# Fitting a minibinder to a tRNA methyltransferase

How can a small protein cover a greasy patch without stranding the charges around it? That was the problem at this site, where a sheet meets neighboring helices and aromatic side chains lie among lysines and acids. The target was a tRNA (guanine(26)-N(2))-dimethyltransferase from environmental samples, or possibly one domain of it.

Here is the target sequence: MDIDPFGSPTKYFDCAIRATMHSGLLSITATDLQVLHGLAKKACQRKYYGVPIKTEYSNEIAIRLILGCLNFVAGRLDIQIIPKFVENDMHYYRVYAKILTKKDQDDNLGYISHCFHCGNRVIGKEITENCIMCESKLHSAGPLWIGQLFDKKFIISMMEEIPKFVVDSKCKKILEKCALEADMPVTYYTLDDIASKMKRSPFKIKNVIKKIQNAGFIASPTSLNPTGFRTDCGIDNMKKIFEN

And here is the 71-residue starting binder: MSKKKPLFIDVDVPPHPDKEKARKAAQKALEELKKRLPPDFSPDAALAFEEEKDKNGKEVYVAHIPVLKKR

Computed backbone of the complex, before any changes:
Amino acid sequence: MDIDPFGSPTKYFDCAIRATMHSGLLSITATDLQVLHGLAKKACQRKYYGVPIKTEYSNEIAIRLILGCLNFVAGRLDIQIIPKFVENDMHYYRVYAKILTKKDQDDNLGYISHCFHCGNRVIGKEITENCIMCESKLHSAGPLWIGQLFDKKFIISMMEEIPKFVVDSKCKKILEKCALEADMPVTYYTLDDIASKMKRSPFKIKNVIKKIQNAGFIASPTSLNPTGFRTDCGIDNMKKIFEN
Amino acid sequence: MSKKKPLFIDVDVPPHPDKEKARKAAQKALEELKKRLPPDFSPDAALAFEEEKDKNGKEVYVAHIPVLKKR
Repeated sequence: MDIDPFGSPTKYFDCAIRATMHSGLLSITATDLQVLHGLAKKACQRKYYGVPIKTEYSNEIAIRLILGCLNFVAGRLDIQIIPKFVENDMHYYRVYAKILTKKDQDDNLGYISHCFHCGNRVIGKEITENCIMCESKLHSAGPLWIGQLFDKKFIISMMEEIPKFVVDSKCKKILEKCALEADMPVTYYTLDDIASKMKRSPFKIKNVIKKIQNAGFIASPTSLNPTGFRTDCGIDNMKKIFEN
Repeated sequence: MSKKKPLFIDVDVPPHPDKEKARKAAQKALEELKKRLPPDFSPDAALAFEEEKDKNGKEVYVAHIPVLKKR
């Protein structure tokens, strides 16, 4: 089942879920970007049952708000969603989720608490009020989806079928990023934000990823932002790595 | 005269124990979908398989056709 309404899709979630067969794929488009990016916080809270925050990873917050709302609507029907793939463009977000009509619940709803002072972020089931690194007050987004956005096996299967099925060839490069980030931590960093916080000129993304990996952390690019990367390396350790 | 893009698009592909037969069923389902769409609207589509068991415990391939927006 695919839905592509103008603006917010949330009024169609119940009927779209009910119309999707067990183990069927549901895809949804949202085009109300100003709402999802925090320019209309009250409207976002009404439509998506979540509060947005404006950060360098706003594309991820937007997608997680969409999936969070979808999960809430599905949960009222004793239906589980399993996100398989997500994408964004300058004009839209799309989410792809498998529908299971039997309840097999992991509660993948929670919050992202962000420090605007140092860039630290905390992901959890509860809001965190103070930053452990700099003691500044955190600003929280949610409730939203805090689980995986990409299923690595699903993405690999999509890439394997490209030679035998009709797909735009540019899609392969995007899917490669999706496969790399599938098991990475929640949120991404951007080169510009890291450079600003480290008071340095940014390197190329490939060099940043290599330097983090050589320091013993995981890192990958993200499909959600051209200069974005995911890592388990905290802000404090990144300062040490990029000191020079 | 082109028709407006439908708000809801449904693509149903029967599961099959043979992956190549499931792929051919997916291709047929996409061709039937394109006939229902306006002539000037031809979405890109991808294909993914998942391995599941049916109600009798038989291993089957479930074909998914993610309908992608053209850029």

Keep in mind that every structure and binding effect here was computed, and none was measured. All edits were made in the binder, each time on the running best, which at first was the starting design.

## Design 1

Q to F at position 27, with L to K at position 47, was expected to reduce affinity sharply. The binder's Q27, in its helix, and L47, in its first strand, had both rested against target F165. No reliable pose emerged, so we can only suspect that lysine made a poor cover for that ring.

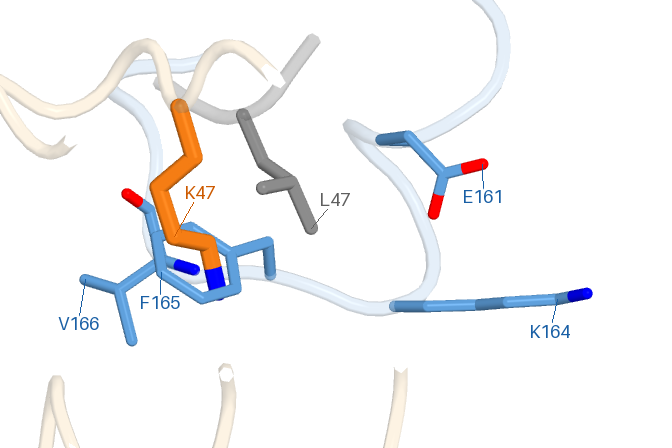
L to K at position 47, overlaid on the earlier pose, with the old side chain gray, the new one orange, and target E161, K164, F165 and V166 blue. These views use one predicted model apiece and draw its polar contacts as dashes; the text follows the consensus of the predictions, so the two can differ.

## Design 2

With A to W at position 26 and Q to E at position 27, the modelled interface deteriorated badly. Both helix positions had faced target F165, the alanine only grazing it. The binder could no longer be placed with confidence; a bulky indole or a charge beside that ring may have been hard to accommodate.

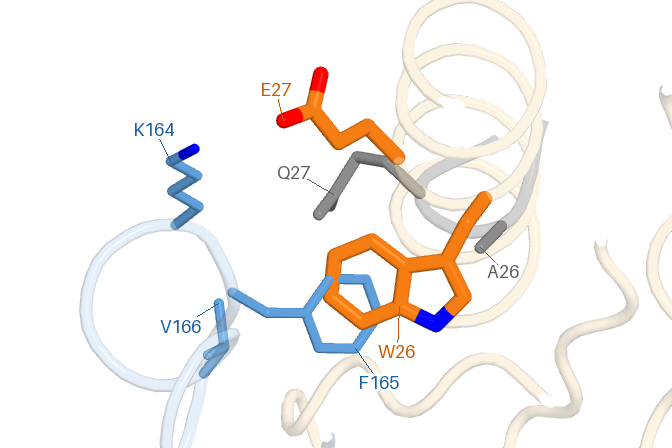
Q to E at position 27 and A to W at position 26, overlaid on the earlier pose near target K164, F165 and V166.

## Design 3

Next came F to R at position 49 and P to F at position 66, a pair predicted to be very harmful. Binder F49 had leaned on target E161, while binder P66, in the second strand, sat among target L25, Y96 and F154. Perhaps phenylalanine crowded that space, but the new pose was too uncertain to tell.

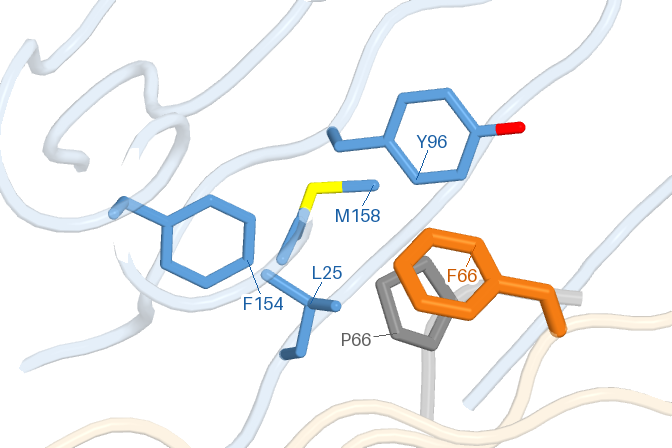
P to F at position 66, overlaid on the earlier pose among target L25, Y96, F154 and M158.

## Design 4

L to V at position 30, V to S at position 62 and H to R at position 64 were together expected to reduce affinity greatly. The helix leucine had touched target F165; on the second strand, the valine had brushed target S23 and the histidine had covered target L25 and F154. With no dependable pose, poorer nonpolar coverage is only a possible explanation.

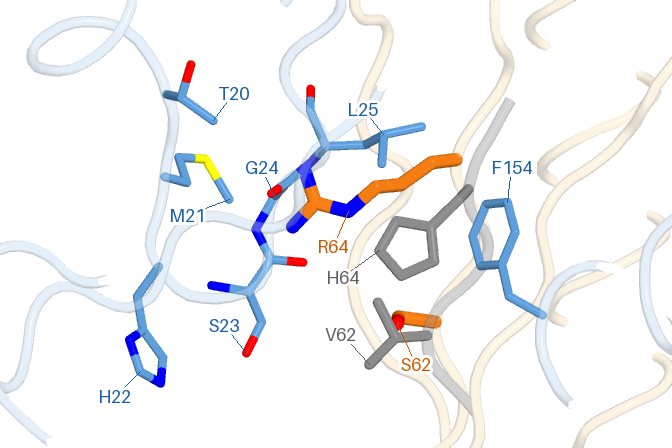
H to R at position 64 and V to S at position 62, overlaid on the earlier pose near target S23, L25 and F154.

## Design 5

After D to V at position 10, A to M at position 45 and F to S at position 49, the modelled interface deteriorated severely. The loop aspartate had touched target M1, and the first-strand alanine had skimmed target F165 through V167. No trustworthy pose remained. As in design 3, removing the binder's F49 ring may have unsettled its first strand.

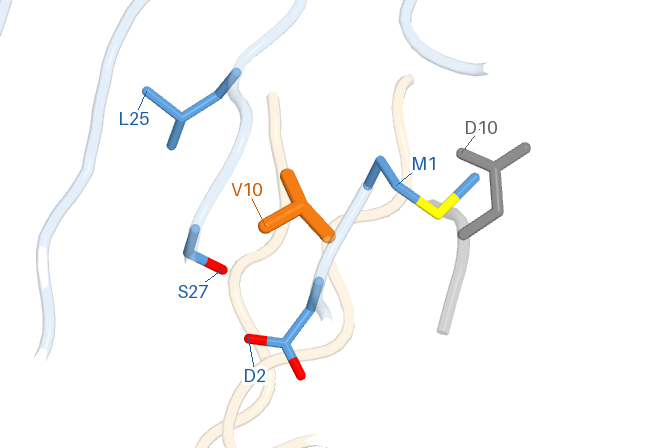
D to V at position 10, overlaid on the earlier pose near target M1, D2, L25 and S27.

## Design 6

E to S at position 52, combined with P to L at position 66, was predicted to be strongly harmful. Binder E52, on the first strand, had hydrogen-bonded to target S23 and formed a salt bridge with target K98. Serine has neither that reach nor that charge, though the leucine could equally have been responsible, and the new contacts were uncertain.

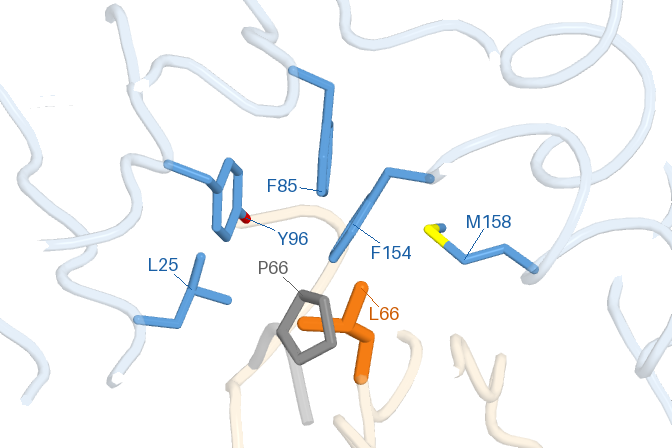
P to L at position 66, among target L25, F85, Y96, F154 and M158.

## Design 7

What about E to Q at position 50 and R to K at position 71? They were expected to reduce affinity drastically. The first-strand glutamate had paired with target K84 and K98, and the terminal arginine with target E87. Glutamine cannot form salt bridges, a plausible cost, although there was no convincing pose to check.

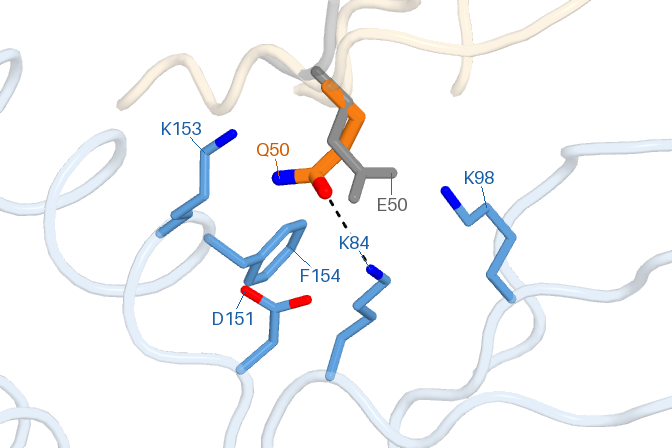
E to Q at position 50, near target K84, K98, D151 and F154.

## Design 8

With A to I at position 46, P to V at position 66 and V to L at position 67, the modelled interface improved. On the binder's first strand, A46 had reached only target M158, whereas I46 also reached target E161, I162 and F165. Binder V66 kept target Y96 and F154 and traded target L25 for F85 and M158. Binder L67 retained the backbone hydrogen bond to target Y96 but lost the one to target R94.

The branched side chains probably filled the hydrophobic patch more fully, though no edit was tested alone. All three were carried forward in the new running best.

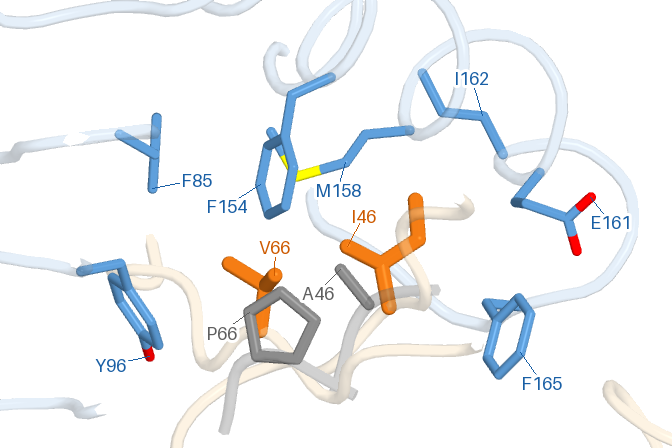
P to V at position 66 and A to I at position 46, with target F85, Y96, F154, M158, I162 and F165.

## Design 9

P to I at position 6 and L to Y at position 68 were predicted to be harmful. The loop isoleucine only grazed target T29. The second-strand tyrosine kept target F85 and added target E87 and C171, but binder I46 lost target E161 and I162. A local gain may have come at the expense of packing elsewhere.

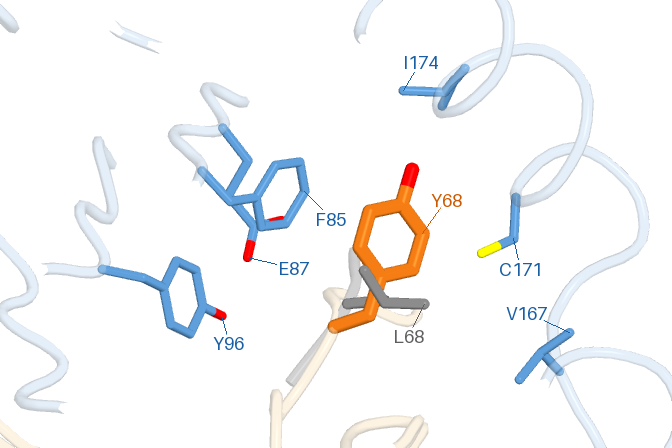
L to Y at position 68, near target F85, E87, Y96 and C171.

## Design 10

Then came S to Y at position 2 and L to E at position 47, which were expected to reduce affinity. Binder position 2, in the opening loop, made no lasting contact either way. Position 47 gave up target F165 and put an acid beside target E161, so repulsion and lost packing were likely contributors.

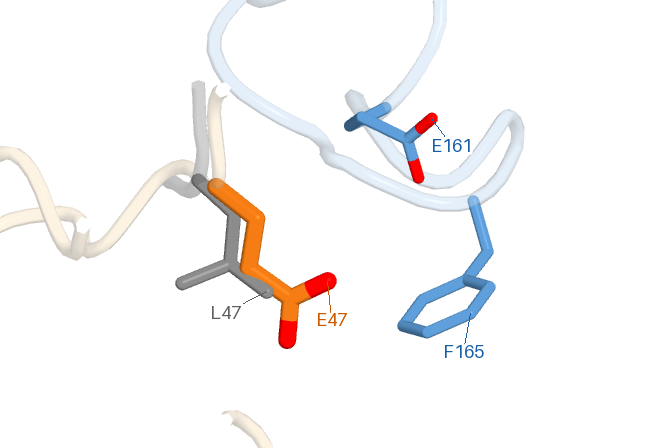
L to E at position 47, beside target E161 and F165.

## Design 11

Under K to Y at position 4, L to N at position 7 and V to F at position 66, the modelled interface deteriorated sharply. The loop positions had lacked stable contacts; now the tyrosine brushed target V166 and the asparagine hydrogen-bonded to target R94. But binder F66 lost target F85 and the pose shifted, again suggesting too much bulk there.

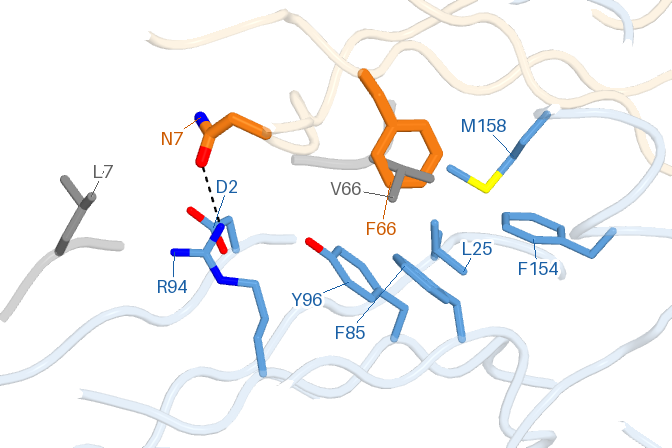
V to F at position 66 and L to N at position 7, with target F85, R94, Y96, F154 and M158.

## Design 12

K to R at position 19, with A to F at position 48, was predicted to be highly harmful. The helix lysine had hardly reached target E160 and E161, while the first-strand alanine lay directly against target F154 and M158. A ring may not fit where that methyl sat, but no credible pose was available to confirm it.

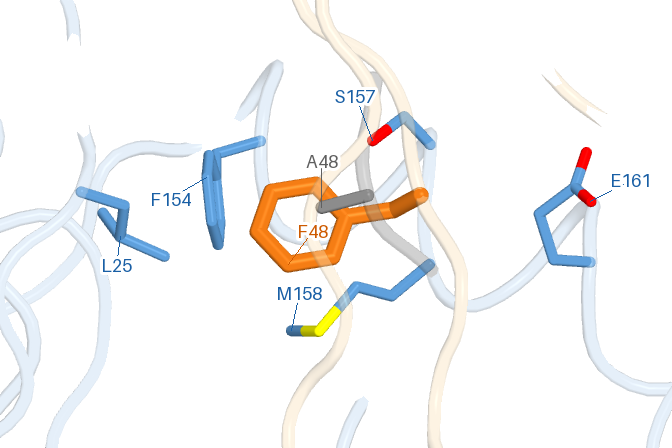
A to F at position 48, overlaid on the earlier pose near target F154, S157, M158 and E161.

## Design 13

I to N at position 9, E to L at position 52 and V to A at position 66 were expected to reduce affinity steeply. Loop position 9 went from no stable contact to glancing ones. Binder L52 lost the polar links to target S23 and K98, and binder A66 held only target Y96. Both charge pairing and hydrophobic filling seem to have suffered.

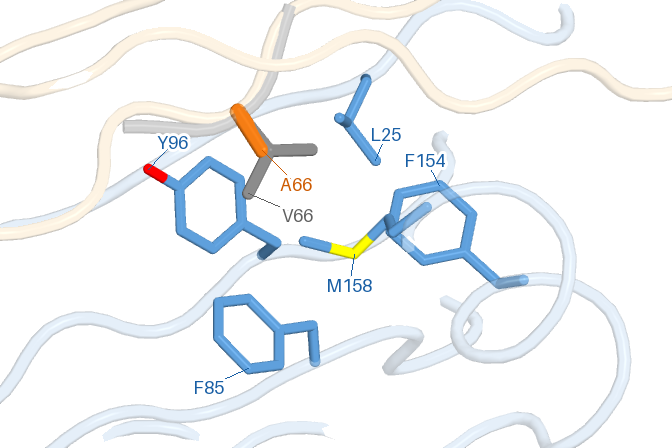
V to A at position 66, among target L25, F85, Y96, F154 and M158.

## Design 14

Q to K at position 27, with H to Y at position 64, was expected to enhance affinity. The helix lysine still lay against target F165, presumably through its methylene chain. The tyrosine preserved the packing on target L25 and F154 and added a hydrogen bond to the backbone of target S23, a natural role for a ring with a polar tip.

The binder's opening loop also made backbone hydrogen bonds with target S27 and T29. We cannot divide the credit, and both edits went forward in the new running best.

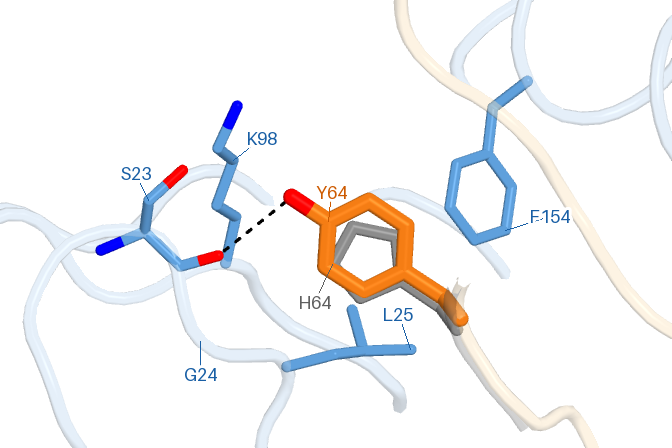
H to Y at position 64, with target S23, G24, L25, K98 and F154.

## Design 15

With F to Y at position 8 and L to K at position 67, the modelled interface deteriorated. Binder F8, in the opening loop, had nestled among target Y12, F13, A16 and I28. In a shifted pose, the tyrosine left target F13 and I28 for M1, I3 and C15, and the loop lost its bonds to target T29. The second-strand lysine sat near target R94. Either the added hydroxyl or those like charges could have contributed.

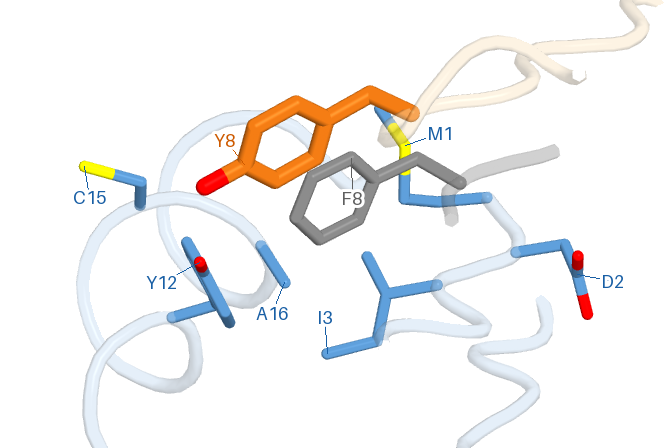
F to Y at position 8, with the old binder overlaid on the new pose near target M1, I3, Y12, C15 and A16.

## Design 16

D to Y at position 10, A to G at position 45 and K to S at position 69 were predicted to be very harmful. In the binder's tail, K69 had hydrogen-bonded to target E87 and paired with target D89; serine kept neither. Position 10 lost target T20, the pose moved, and the opening loop let go of target T29. The glycine, barely in contact, may also have loosened the first strand.

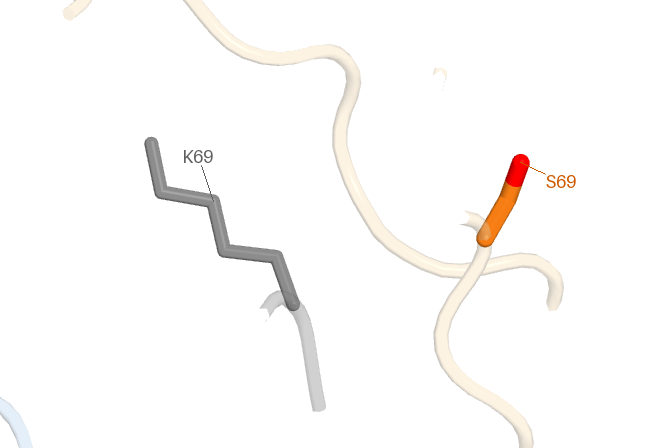
K to S at position 69, with the old binder overlaid on the new pose and no target residue near enough to draw.

## Design 17

I to F at position 9 and D to P at position 12 were predicted to be harmless, leaving things about level. Binder F9 kept the backbone pairing with target S27 and also touched target Y96, while the proline rested on target M21 as the aspartate had. Backbone pairing may explain this loop's tolerance here. The running best stayed as it was.

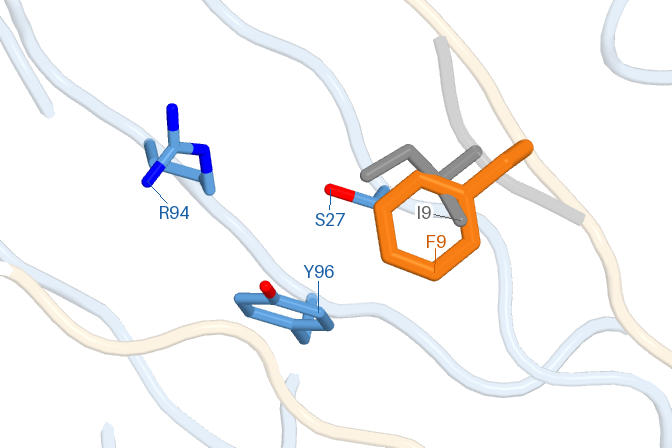
I to F at position 9, near target S27, R94 and Y96.

## Design 18

K to H at position 3, E to D at position 50 and L to V at position 68 were expected to reduce affinity. Binder D50 still paired with target K84 and K98 but no longer reached target F154. Binder V68 only brushed target F85, and binder H3 left target M1. The pose shifted and the loop's bonds to target T29 broke. Keeping the charge was apparently not enough when the side chains were shortened.

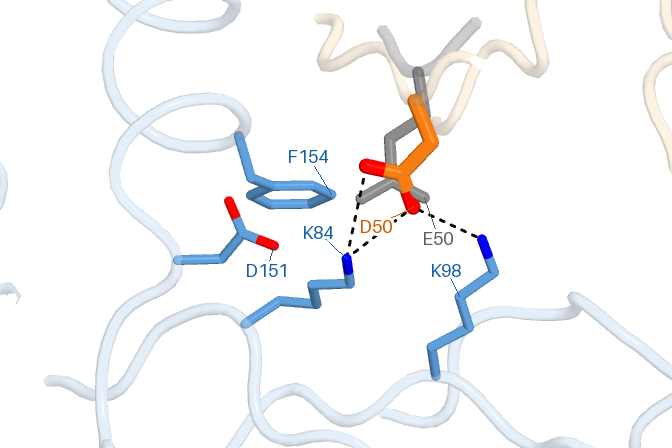
E to D at position 50, near target K84, K98, D151 and F154.

## What the predictions favor

The best overall was design 14, with a confidently modelled interface predicted to be far better than the starting one. It carried Q to K at position 27, A to I at position 46, H to Y at position 64, P to V at position 66 and V to L at position 67.

Here is its sequence: MSKKKPLFIDVDVPPHPDKEKARKAAKKALEELKKRLPPDFSPDAILAFEEEKDKNGKEVYVAYIVLLKKR

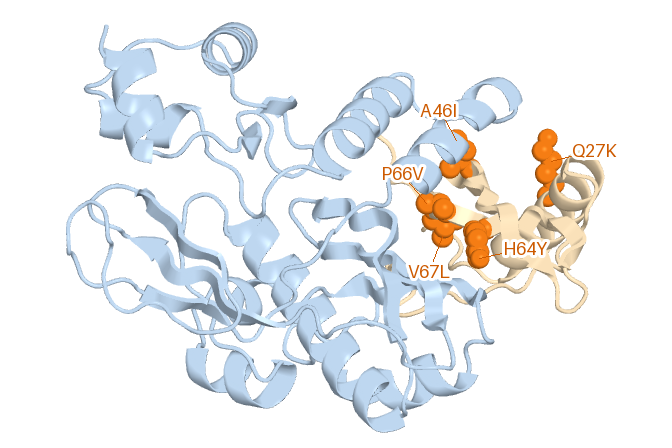
The whole final complex, with the target pale blue, the binder pale orange and the side chains that differ from the start as orange spheres.

So what does this target want? Edits always came in groups, so each preference is an inference. The predictions favored closely sized nonpolar side chains over target F85, Y96, F154, M158 and F165: isoleucine at binder position 46, leucine at 47 and 68, alanine at 48 and valine at 66. Every design that put something larger or smaller than valine into position 66 fared far worse.

Around that core, they favored tyrosine at binder position 64, glutamates at 50 and 52 facing the target's lysines, and lysine at 69 facing target D89. They also favored an opening loop paired with target S27 and T29, with binder F8 tucked against the target's helix. The things to avoid appear to be bulk at binder position 48, charge at 47, loss of the ring at 49, a positive side chain beside target R94, and shortening or neutralizing the charged residues at the rim.